# Mutating a nanobody against RuvA

The target is the Holliday junction branch migration complex subunit RuvA, from Bacillota.

Target sequence: MIEFIIGDIVDIKEDFTIIQNNNIGYKVFSSSNSLRNLEIGKKNQMIYTQLNVREDGLFLFGFITEEEMEMFNLLLRVSKIGPKIGIGILSALNPNQLKLAIMNKDIFTLCKAPGIGKKTAERIVLELKDRIDINIELEIENINSINNGHDEAIEALISLGYSRFEVERSIRNLDVENMEVEEIIRNALKKLSKN

Starting nanobody, numbered sequentially along the chain: QVQLVESGGGLVQAGGSLRLSCAASGFTVSNYLVWWYRQAPGKEREWVAAISNQGRYIWYADSVKGRFTISRDNAKNTVYLQMNSLKPEDTAVYYCNVIFAAGGLPTEEYWGQGTQVTVSA

Predicted starting complex, target first:
């Protein structure tokens, strides 16, 4: 019914944003990944949405990327995973990290998400493994970059599910010419993680 | 319960070899970067070698390059450090380490208890 909203970001809270379109403020619940990438005052922001109709009200869920919305919809197909838990998973793991965990049967990583125990993590893997697009690029800037430890550190971080943009941003202020690859990766991971 | 257990240390004469093992339980080790460190008495811990998730990249500190080889056996959920041409300077406690990181979660580090390597002259 409501597939997206384009409008102005008026407010951002812990678990929702308010996006204004034509003098109507829509409350859109989202992941911390999506909310972190919004700015109050941003105009003409597009948010992909899903309307949830319940006896106790209308709830609008939304994400900045189609990839995150697609993963949200896949998570909702799993028994015992409702919108609140689905948002919690996507707040802990970005879409690429979630896909990697599912493909690799990484129960340990899935259990790090709030409200996810071993049984639920196993169910996620079982039910979604065959529904994940296997062609999701594991950031395949195939090596034609320079063959030094600095570039290999970037590629290793990308293979963990981080985007090239956020990886390069995480090391931008490091003196990489004078650092071991171990130092580069450890510093990057600390900047790429929550706090 | 996540656990890393190092083994394979011991006393060896200079020029000898040892193979260290880092056995993991509670997670699949090939999904993570695995690091080897060592610490000699009275010295700071220093990095030795690393293997990336899935094994695509392998890195060595200059002090061990050409002498040490890192590898893994996915069936045993274990990472190895083959140490050849050992020198007295390689004497240390050797640790393996894994860092868990995800965008929305704090980092967590997992260390083993270490295994002693002693290289006599």
């Amino acid at each position: 019914m409501i597939e997206f909203i384009i409008g102005d970001i008026v407010d951002i809270k812990e678990d929702f944003t308010i996006i204004q379109n034509n003098n109507i403020g829509y409350k859109v619940f989202s992941s911390s990944n999506s909310l972190r990438n919004l700015e109050i005052g941003k105009k003409n922001q597009m948010i992909y949405t899903q309307l949830n109709v319940r006896e106790d009200g209308l709830f609008l869920f939304g994400f900045i990327t189609e990839e995150e919305m697609e993963m949200f919809n896949l998570l909702l197909r799993v028994s015992k995973i409702g919108p609140k838990i689905g948002i919690g998973i996507l707040s802990a793991l970005n879409p690429n990290q979630l896909k990697l965990a599912i493909m690799n049967k990484d129960i340990f990583t899935l259990c790090k998400a709030p409200g996810i125990g071993k049984k639920t993590a196993e169910r996620i893997v079982l039910e979604l493994k065959d529904r994940i697009d296997i062609n999701i690029e594991l950031e395949i800037e195939n090596i034609n970059s320079i063959n030094n430890g600095h570039d290999e550190a970037i590629e290793a971080l990308i293979s963990l599910g981080y985007s090239r943009f956020e990886v390069e941003r995480s090391i931008r202020n490091l003196d990489v010419e004078n650092m071991e690859v171990e130092e580069i990766i450890r510093n990057a991971l600390k900047k790429l993680s929550k706090n | 319960q996540v656990q890393l257990v190092e083994s394979g240390g011991g006393l060896v004469q200079a020029g000898g070899s040892l193979r260290l093992s880092c056995a993991a339980s509670g997670f699949t080790v090939s999904n993570y970067l695995v690091w080897w460190y060592r610490q000699a008495p009275g010295k700071e811990r220093e990095w030795v070698a690393a293997i990336s998730n899935q094994g695509r990249y392998i890195w060595y500190a200059d002090s061990v390059k050409g002498r040490f080889t890192i590898s893994r056996d996915n069936a045993k959920n274990t990472v190895y450090l083959q140490m050849n041409s050992l020198k007295p300077e390689d004497t240390a406690v050797y640790y393996c380490n894994v860092i868990f990181a995800a965008g929305g979660l704090p980092t967590e580090e997992y260390w083993g208890q270490g295994t002693q390597v002693t290289v006599s002259a």

Every structure and effect on binding described here is computed, and none is measured.

## 1. I99E, F100K and A102N

Is predicted binding diminished by I99E, F100K and A102N? Yes, greatly, and the model cannot place this design reliably. In the starting binder's CDR3, I99 rests against target R186 and L189, F100 covers target F108, T109 and K112, and the A102 backbone hydrogen-bonds to target Y162. Replacing greasy side chains with charges may spoil this packing.

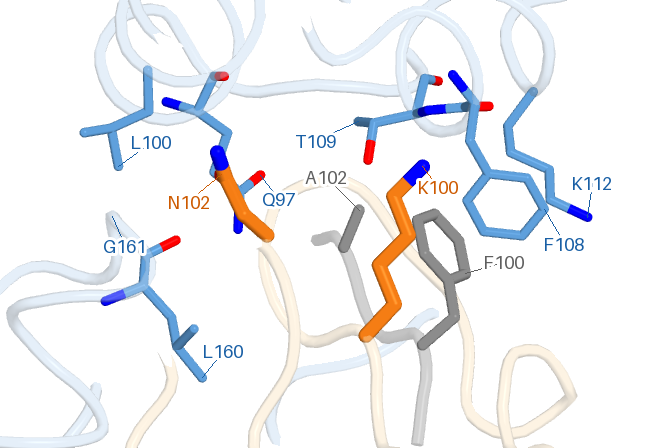
A102N and F100K, laid onto the earlier pose near target Q97, F108, T109 and K112, with old side chains gray, new ones orange and target residues blue. Each close-up shows one of several predicted models, with close polar atoms joined by dashes; some don't hold up in repeat predictions, and the text doesn't count them.

## 2. N31T, W35A and P106E

How does predicted binding shift with N31T, W35A and P106E? It drops sharply, leaving no dependable pose. In the starting binder, N31 meets target N104, W35 lies against target E182 and I185, and P106 only grazes the target. Losing the broad tryptophan ring is a plausible cause, though it is not tested alone.

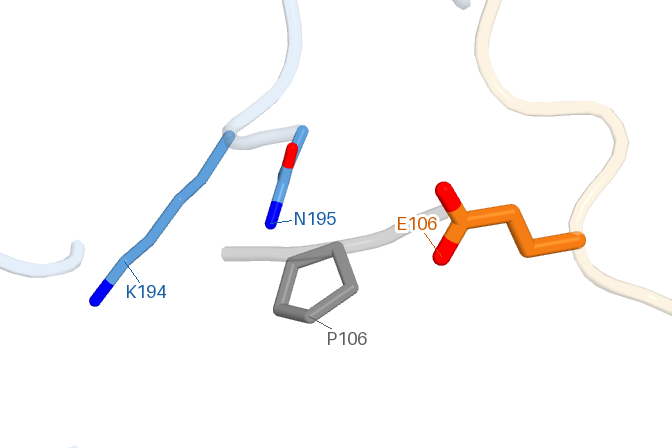
P106E, laid onto the earlier pose near target K194 and N195.

## 3. N53T, Q54S and W59L

Would N53T, Q54S and W59L give a firmer predicted hold? No, a much weaker one, with an uncertain pose. In the starting CDR2, N53 hydrogen-bonds to the backbone of target S159, while Q54 contributes little contact. Binder W59 hydrogen-bonds to target E152 and spans A156, V181 and I185. Leucine cannot make that bond and would probably cover less surface.

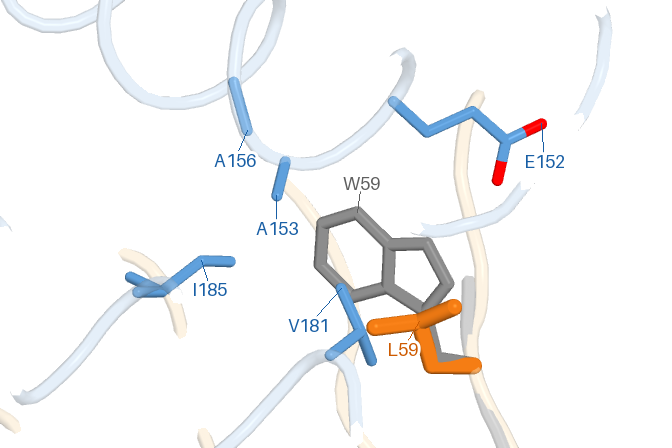
W59L, laid onto the earlier pose near target E152, A156, V181 and I185.

## 4. L33I, S52A and G103F

Do L33I, S52A and G103F reduce predicted binding? No, they enhance it, and this design becomes the current lead. Binder residue 33, in CDR1, switches from target L160 to I185, while A52 makes no consistent contact. In CDR3, F103 keeps glycine's backbone hydrogen bonds to target Q97 and K194 and adds a ring against N33, R36 and N94. Either packing change could help, but the credit belongs to the set.

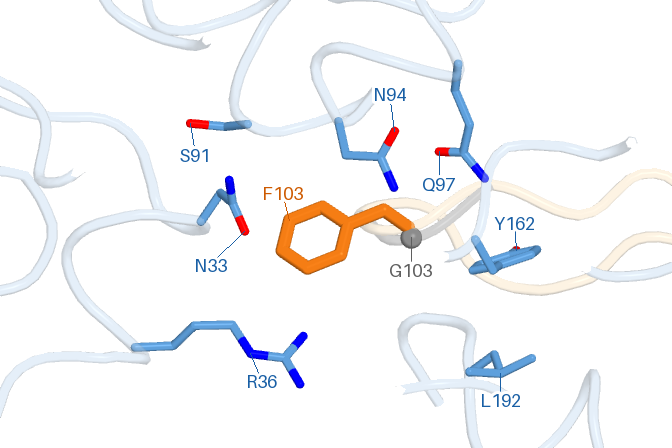
G103F beside target N33, R36, N94 and Q97.

## 5. Y57R, N97W and P106W

Which way does predicted binding move with Y57R, N97W and P106W? Far below the current lead. Binder R57 forms salt bridges with target E152 and E155, where tyrosine had rested, and W106 reaches target K112. However, binder W97 trades a hydrogen bond to target R186 for packing against R186 and K190, and framework Y37 loses its bond to target E182. The bulky ring may disturb this polar cluster more than the salt bridges can repay.

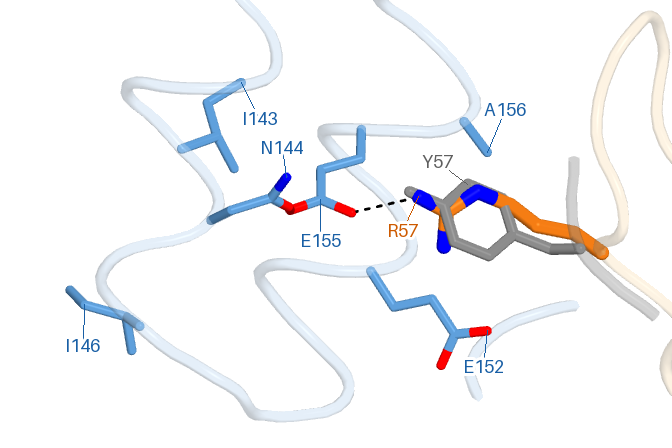
Y57R beside target E152, E155 and A156.

## 6. R56Y, F100Q and P106S

With R56Y, F100Q and P106S, is the binder expected to grip more firmly? No, far less firmly. Binder residue 56 leaves target S159 for I140. Binder Q100 hydrogen-bonds to the target F108 backbone but gives up T109, and S106 remains peripheral. Backbone bonds from binder residues 102–104 to target Y162, K194 and A92 disappear, suggesting that losing the ring or the rigid proline unsettles CDR3.

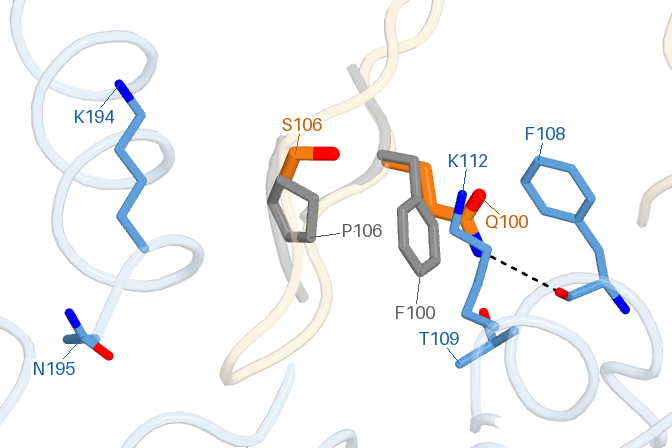
F100Q and P106S near target F108, T109, K112 and K194.

## 7. Y32S, R56S and T107V

Does predicted binding suffer with Y32S, R56S and T107V? Yes, severely. Binder Y32 had hydrogen-bonded to target D106 and T109 while leaning on F108, and serine seems too short to do either. Binder S56 loses target S159, V107 stays marginal, and Y110 drops its bond to target K112. Removing the tyrosine is the likeliest culprit.

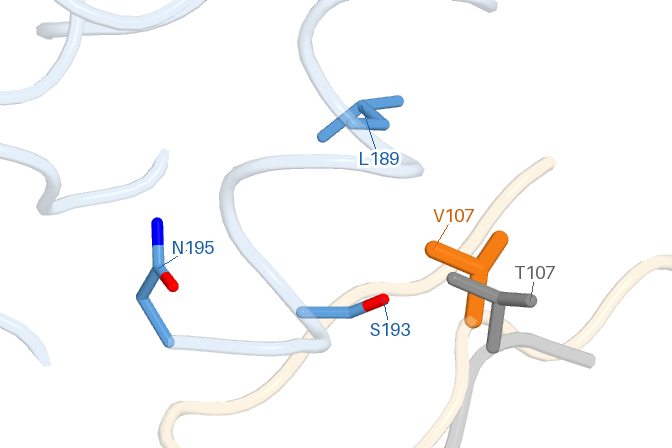
T107V near target L189, S193 and N195.

## 8. N31D, I33L and E108A

What happens to predicted binding with N31D, I33L and E108A? It falls steeply, and no reliable pose emerges. Alanine removes the current lead's salt bridge from E108 to target K112. Binder N31, which touches target N104, becomes an acid that nearby target D106 might repel. I33L restores the starting leucine, which had supported a bound pose, so the charge changes seem more suspect.

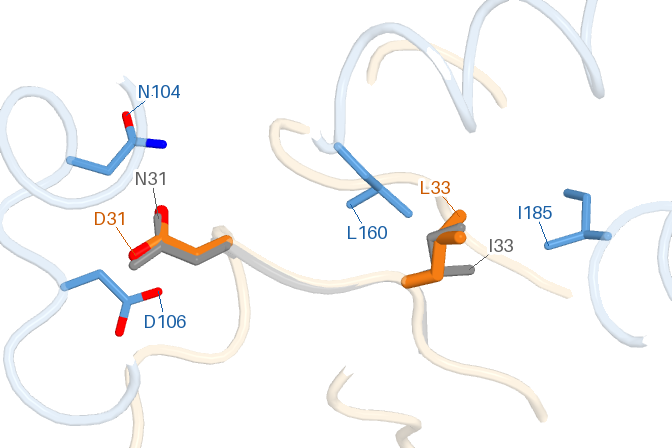
I33L and N31D, laid onto the earlier pose near target N104, D106, L160 and I185.

## 9. W35Y, N53T and N97P

Would W35Y, N53T and N97P tighten the modelled hold? No, they loosen it greatly, and the binder's placement is uncertain. The mutations shrink the ring against target E182 and I185 and replace the asparagines that hydrogen-bond to target S159 and R186. Proline cannot reproduce that side-chain bond and may also distort the base of CDR3.

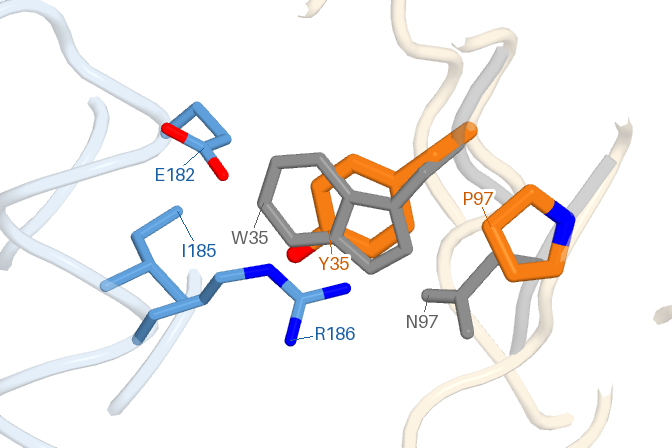
W35Y and N97P, laid onto the earlier pose near target E182, I185 and R186.

## 10. Y32V, N53D and T107S

Is predicted binding lower with Y32V, N53D and T107S? Yes, plainly lower. Like serine before it, valine at binder position 32 loses target D106, F108 and T109. Binder D53 still touches target S159 but no longer hydrogen-bonds to it or reaches L160, while S107 only brushes target S193. The lost hydrogen bonds at positions 32 and 53 offer a reasonable explanation.

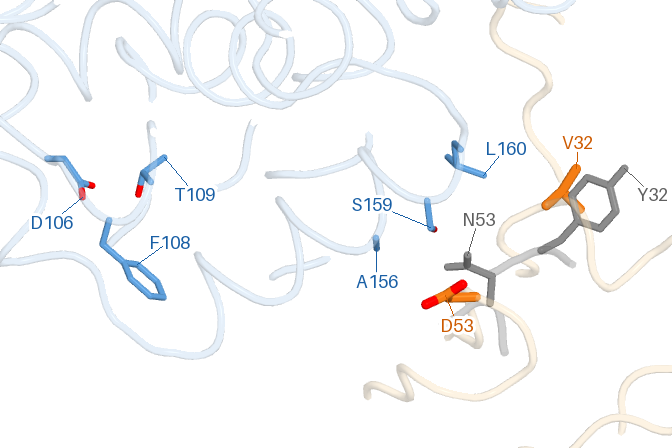
N53D and Y32V near target D106, F108, T109, S159 and L160.

## 11. Q54A, T107D and Y110F

How does predicted binding respond to Q54A, T107D and Y110F? It shifts far downward. Binder A54 gives up only a faint contact, and D107 gains a hydrogen bond to target S193. But binder F110, lacking the hydroxyl, loses the bond to target K112 and most of its contact with F108. Binder Y32 and F100 also lose packing there, so Y110 may help organize this aromatic cluster.

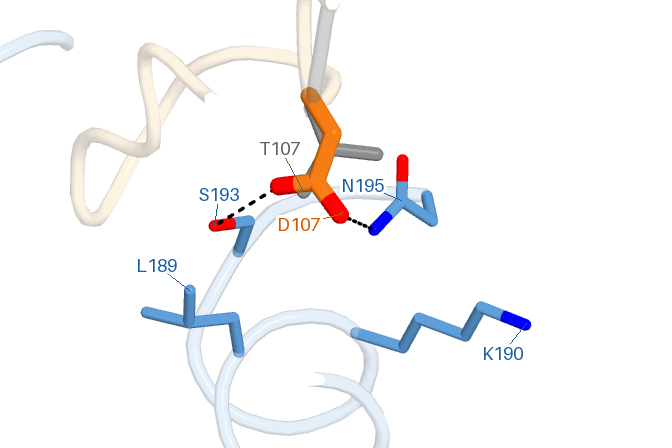
T107D near target L189, K190, S193 and N195.

## 12. Y57F, F103G and T107V

Would Y57F, F103G and T107V strengthen the predicted grip? No, it stays about the same, and the current lead is kept. Binder F57 retains target E152 and E155 and adds A156, while V107 remains at the fringe. Binder G103 loses target N33, R36 and N94 but keeps its backbone bonds. The ring at 103 therefore looks dispensable, unless another mutation offsets its loss.

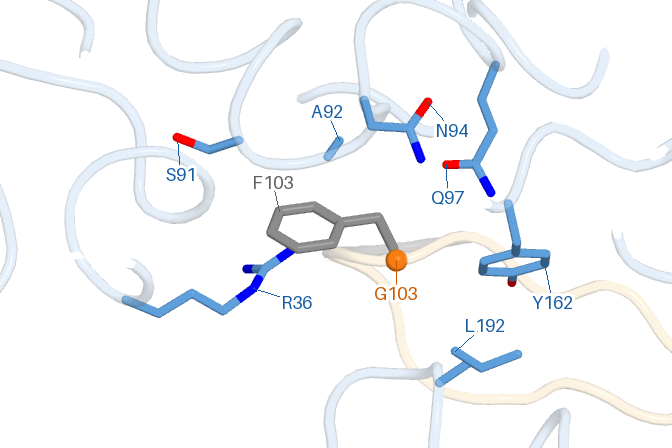
F103G near target R36, N94 and Q97.

## 13. Y57F, I99L and F100Y

Do Y57F, I99L and F100Y diminish predicted binding? No, they improve it, making this design the current lead. Binder F57 again reaches target A156, and L99 preserves the contacts with target R186 and L189. Binder Y100 keeps a ring against target F108, T109 and K112 and adds a hydrogen bond to T109. Elsewhere, binder W35 gains target R186, T107 gains K190, and I33 moves from I185 to L160. Adding a bond without sacrificing packing plausibly helps, though no mutation is isolated.

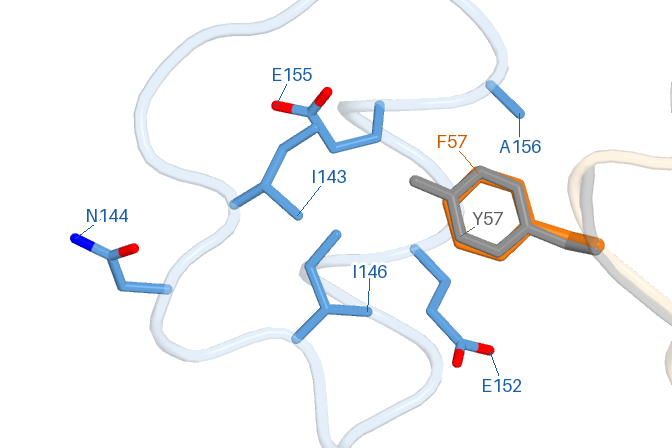
Y57F beside target E152, E155 and A156.

## 14. I33M, G104P and E108Y

Where do I33M, G104P and E108Y take predicted binding? A long way down. Binder M33 extends from target L160 to A156 and I185. Binder P104 touches target S91 and A92 but, having no backbone NH, loses glycine's hydrogen bond to A92. Binder Y108 replaces the salt bridge to target K112 with simple packing, and Y100 slips off target F108. The added bulk apparently cannot make up for these losses.

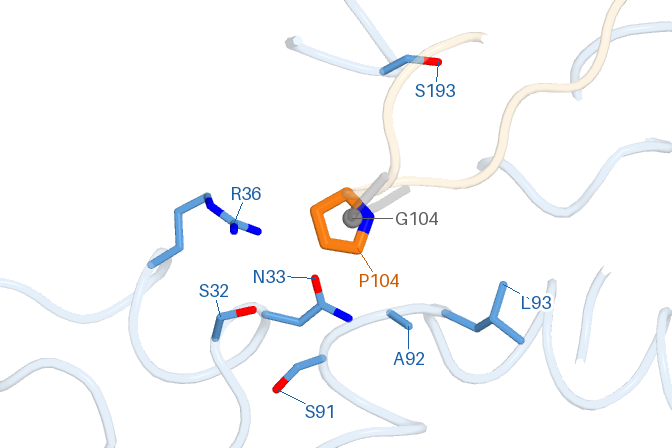
G104P beside target S91, A92 and L93.

## 15. R56S, F57Q and Y100S

Is the binder predicted to hold more firmly with R56S, F57Q and Y100S? No, less firmly. Binder S56 loses target S159, as does the hydrogen bond from binder N53. Binder Q57 hydrogen-bonds to target E155 and the E152 backbone but leaves A156. Binder S100 bonds to target K112 but abandons F108 and T109. The new polar contacts seem a poor exchange for the rings.

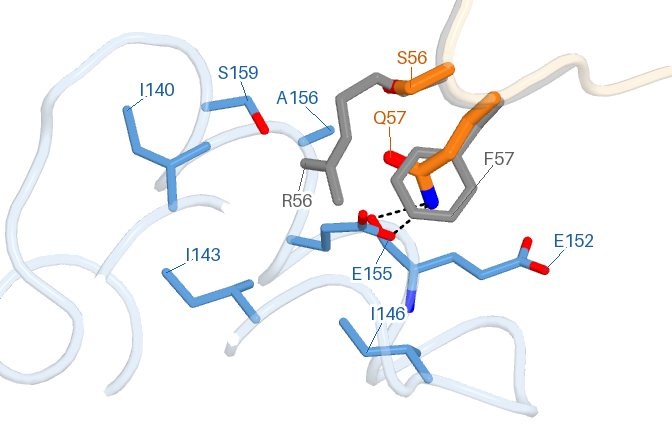
F57Q and R56S near target E152, E155, A156 and S159.

## What RuvA wants from a binder

Design 13 is the best overall, with a confidently modelled interface and better predicted binding than the start. It carries L33I, S52A, Y57F, I99L, F100Y and G103F.

Final sequence: QVQLVESGGGLVQAGGSLRLSCAASGFTVSNYIVWWYRQAPGKEREWVAAIANQGRFIWYADSVKGRFTISRDNAKNTVYLQMNSLKPEDTAVYYCNVLYAAFGLPTEEYWGQGTQVTVSA

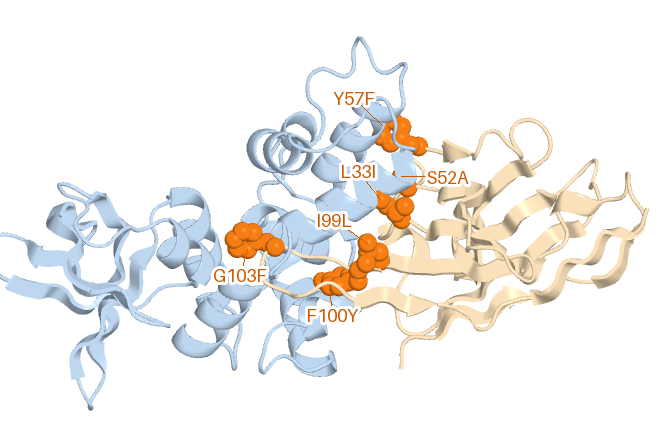
The whole final complex, with the target pale blue, the binder pale orange and side chains that differ from the start as orange spheres.

Because mutations come in groups, preferences at single positions are inferences. Around target F108, T109 and K112, the predictions favor hydrogen-bonding aromatics at binder positions 32, 100 and 110, with E108 supplying a salt bridge.

Along target E152–L160 and E182–L189, they favor binder W35 and W59, a ring at 57, and aliphatic side chains at 33 and 99. Binder N53 hydrogen-bonds to target S159, while Y37, N97 and E109 give target R186 polar partners. The tip of CDR3 holds on largely through its backbone, which argues for keeping G104, while position 103 accepts glycine or phenylalanine.

The predictions discourage shrinking the central aromatics, putting charges at binder positions 99 and 100, introducing proline at 97 or 104, and giving up established hydrogen bonds or salt bridges for extra bulk.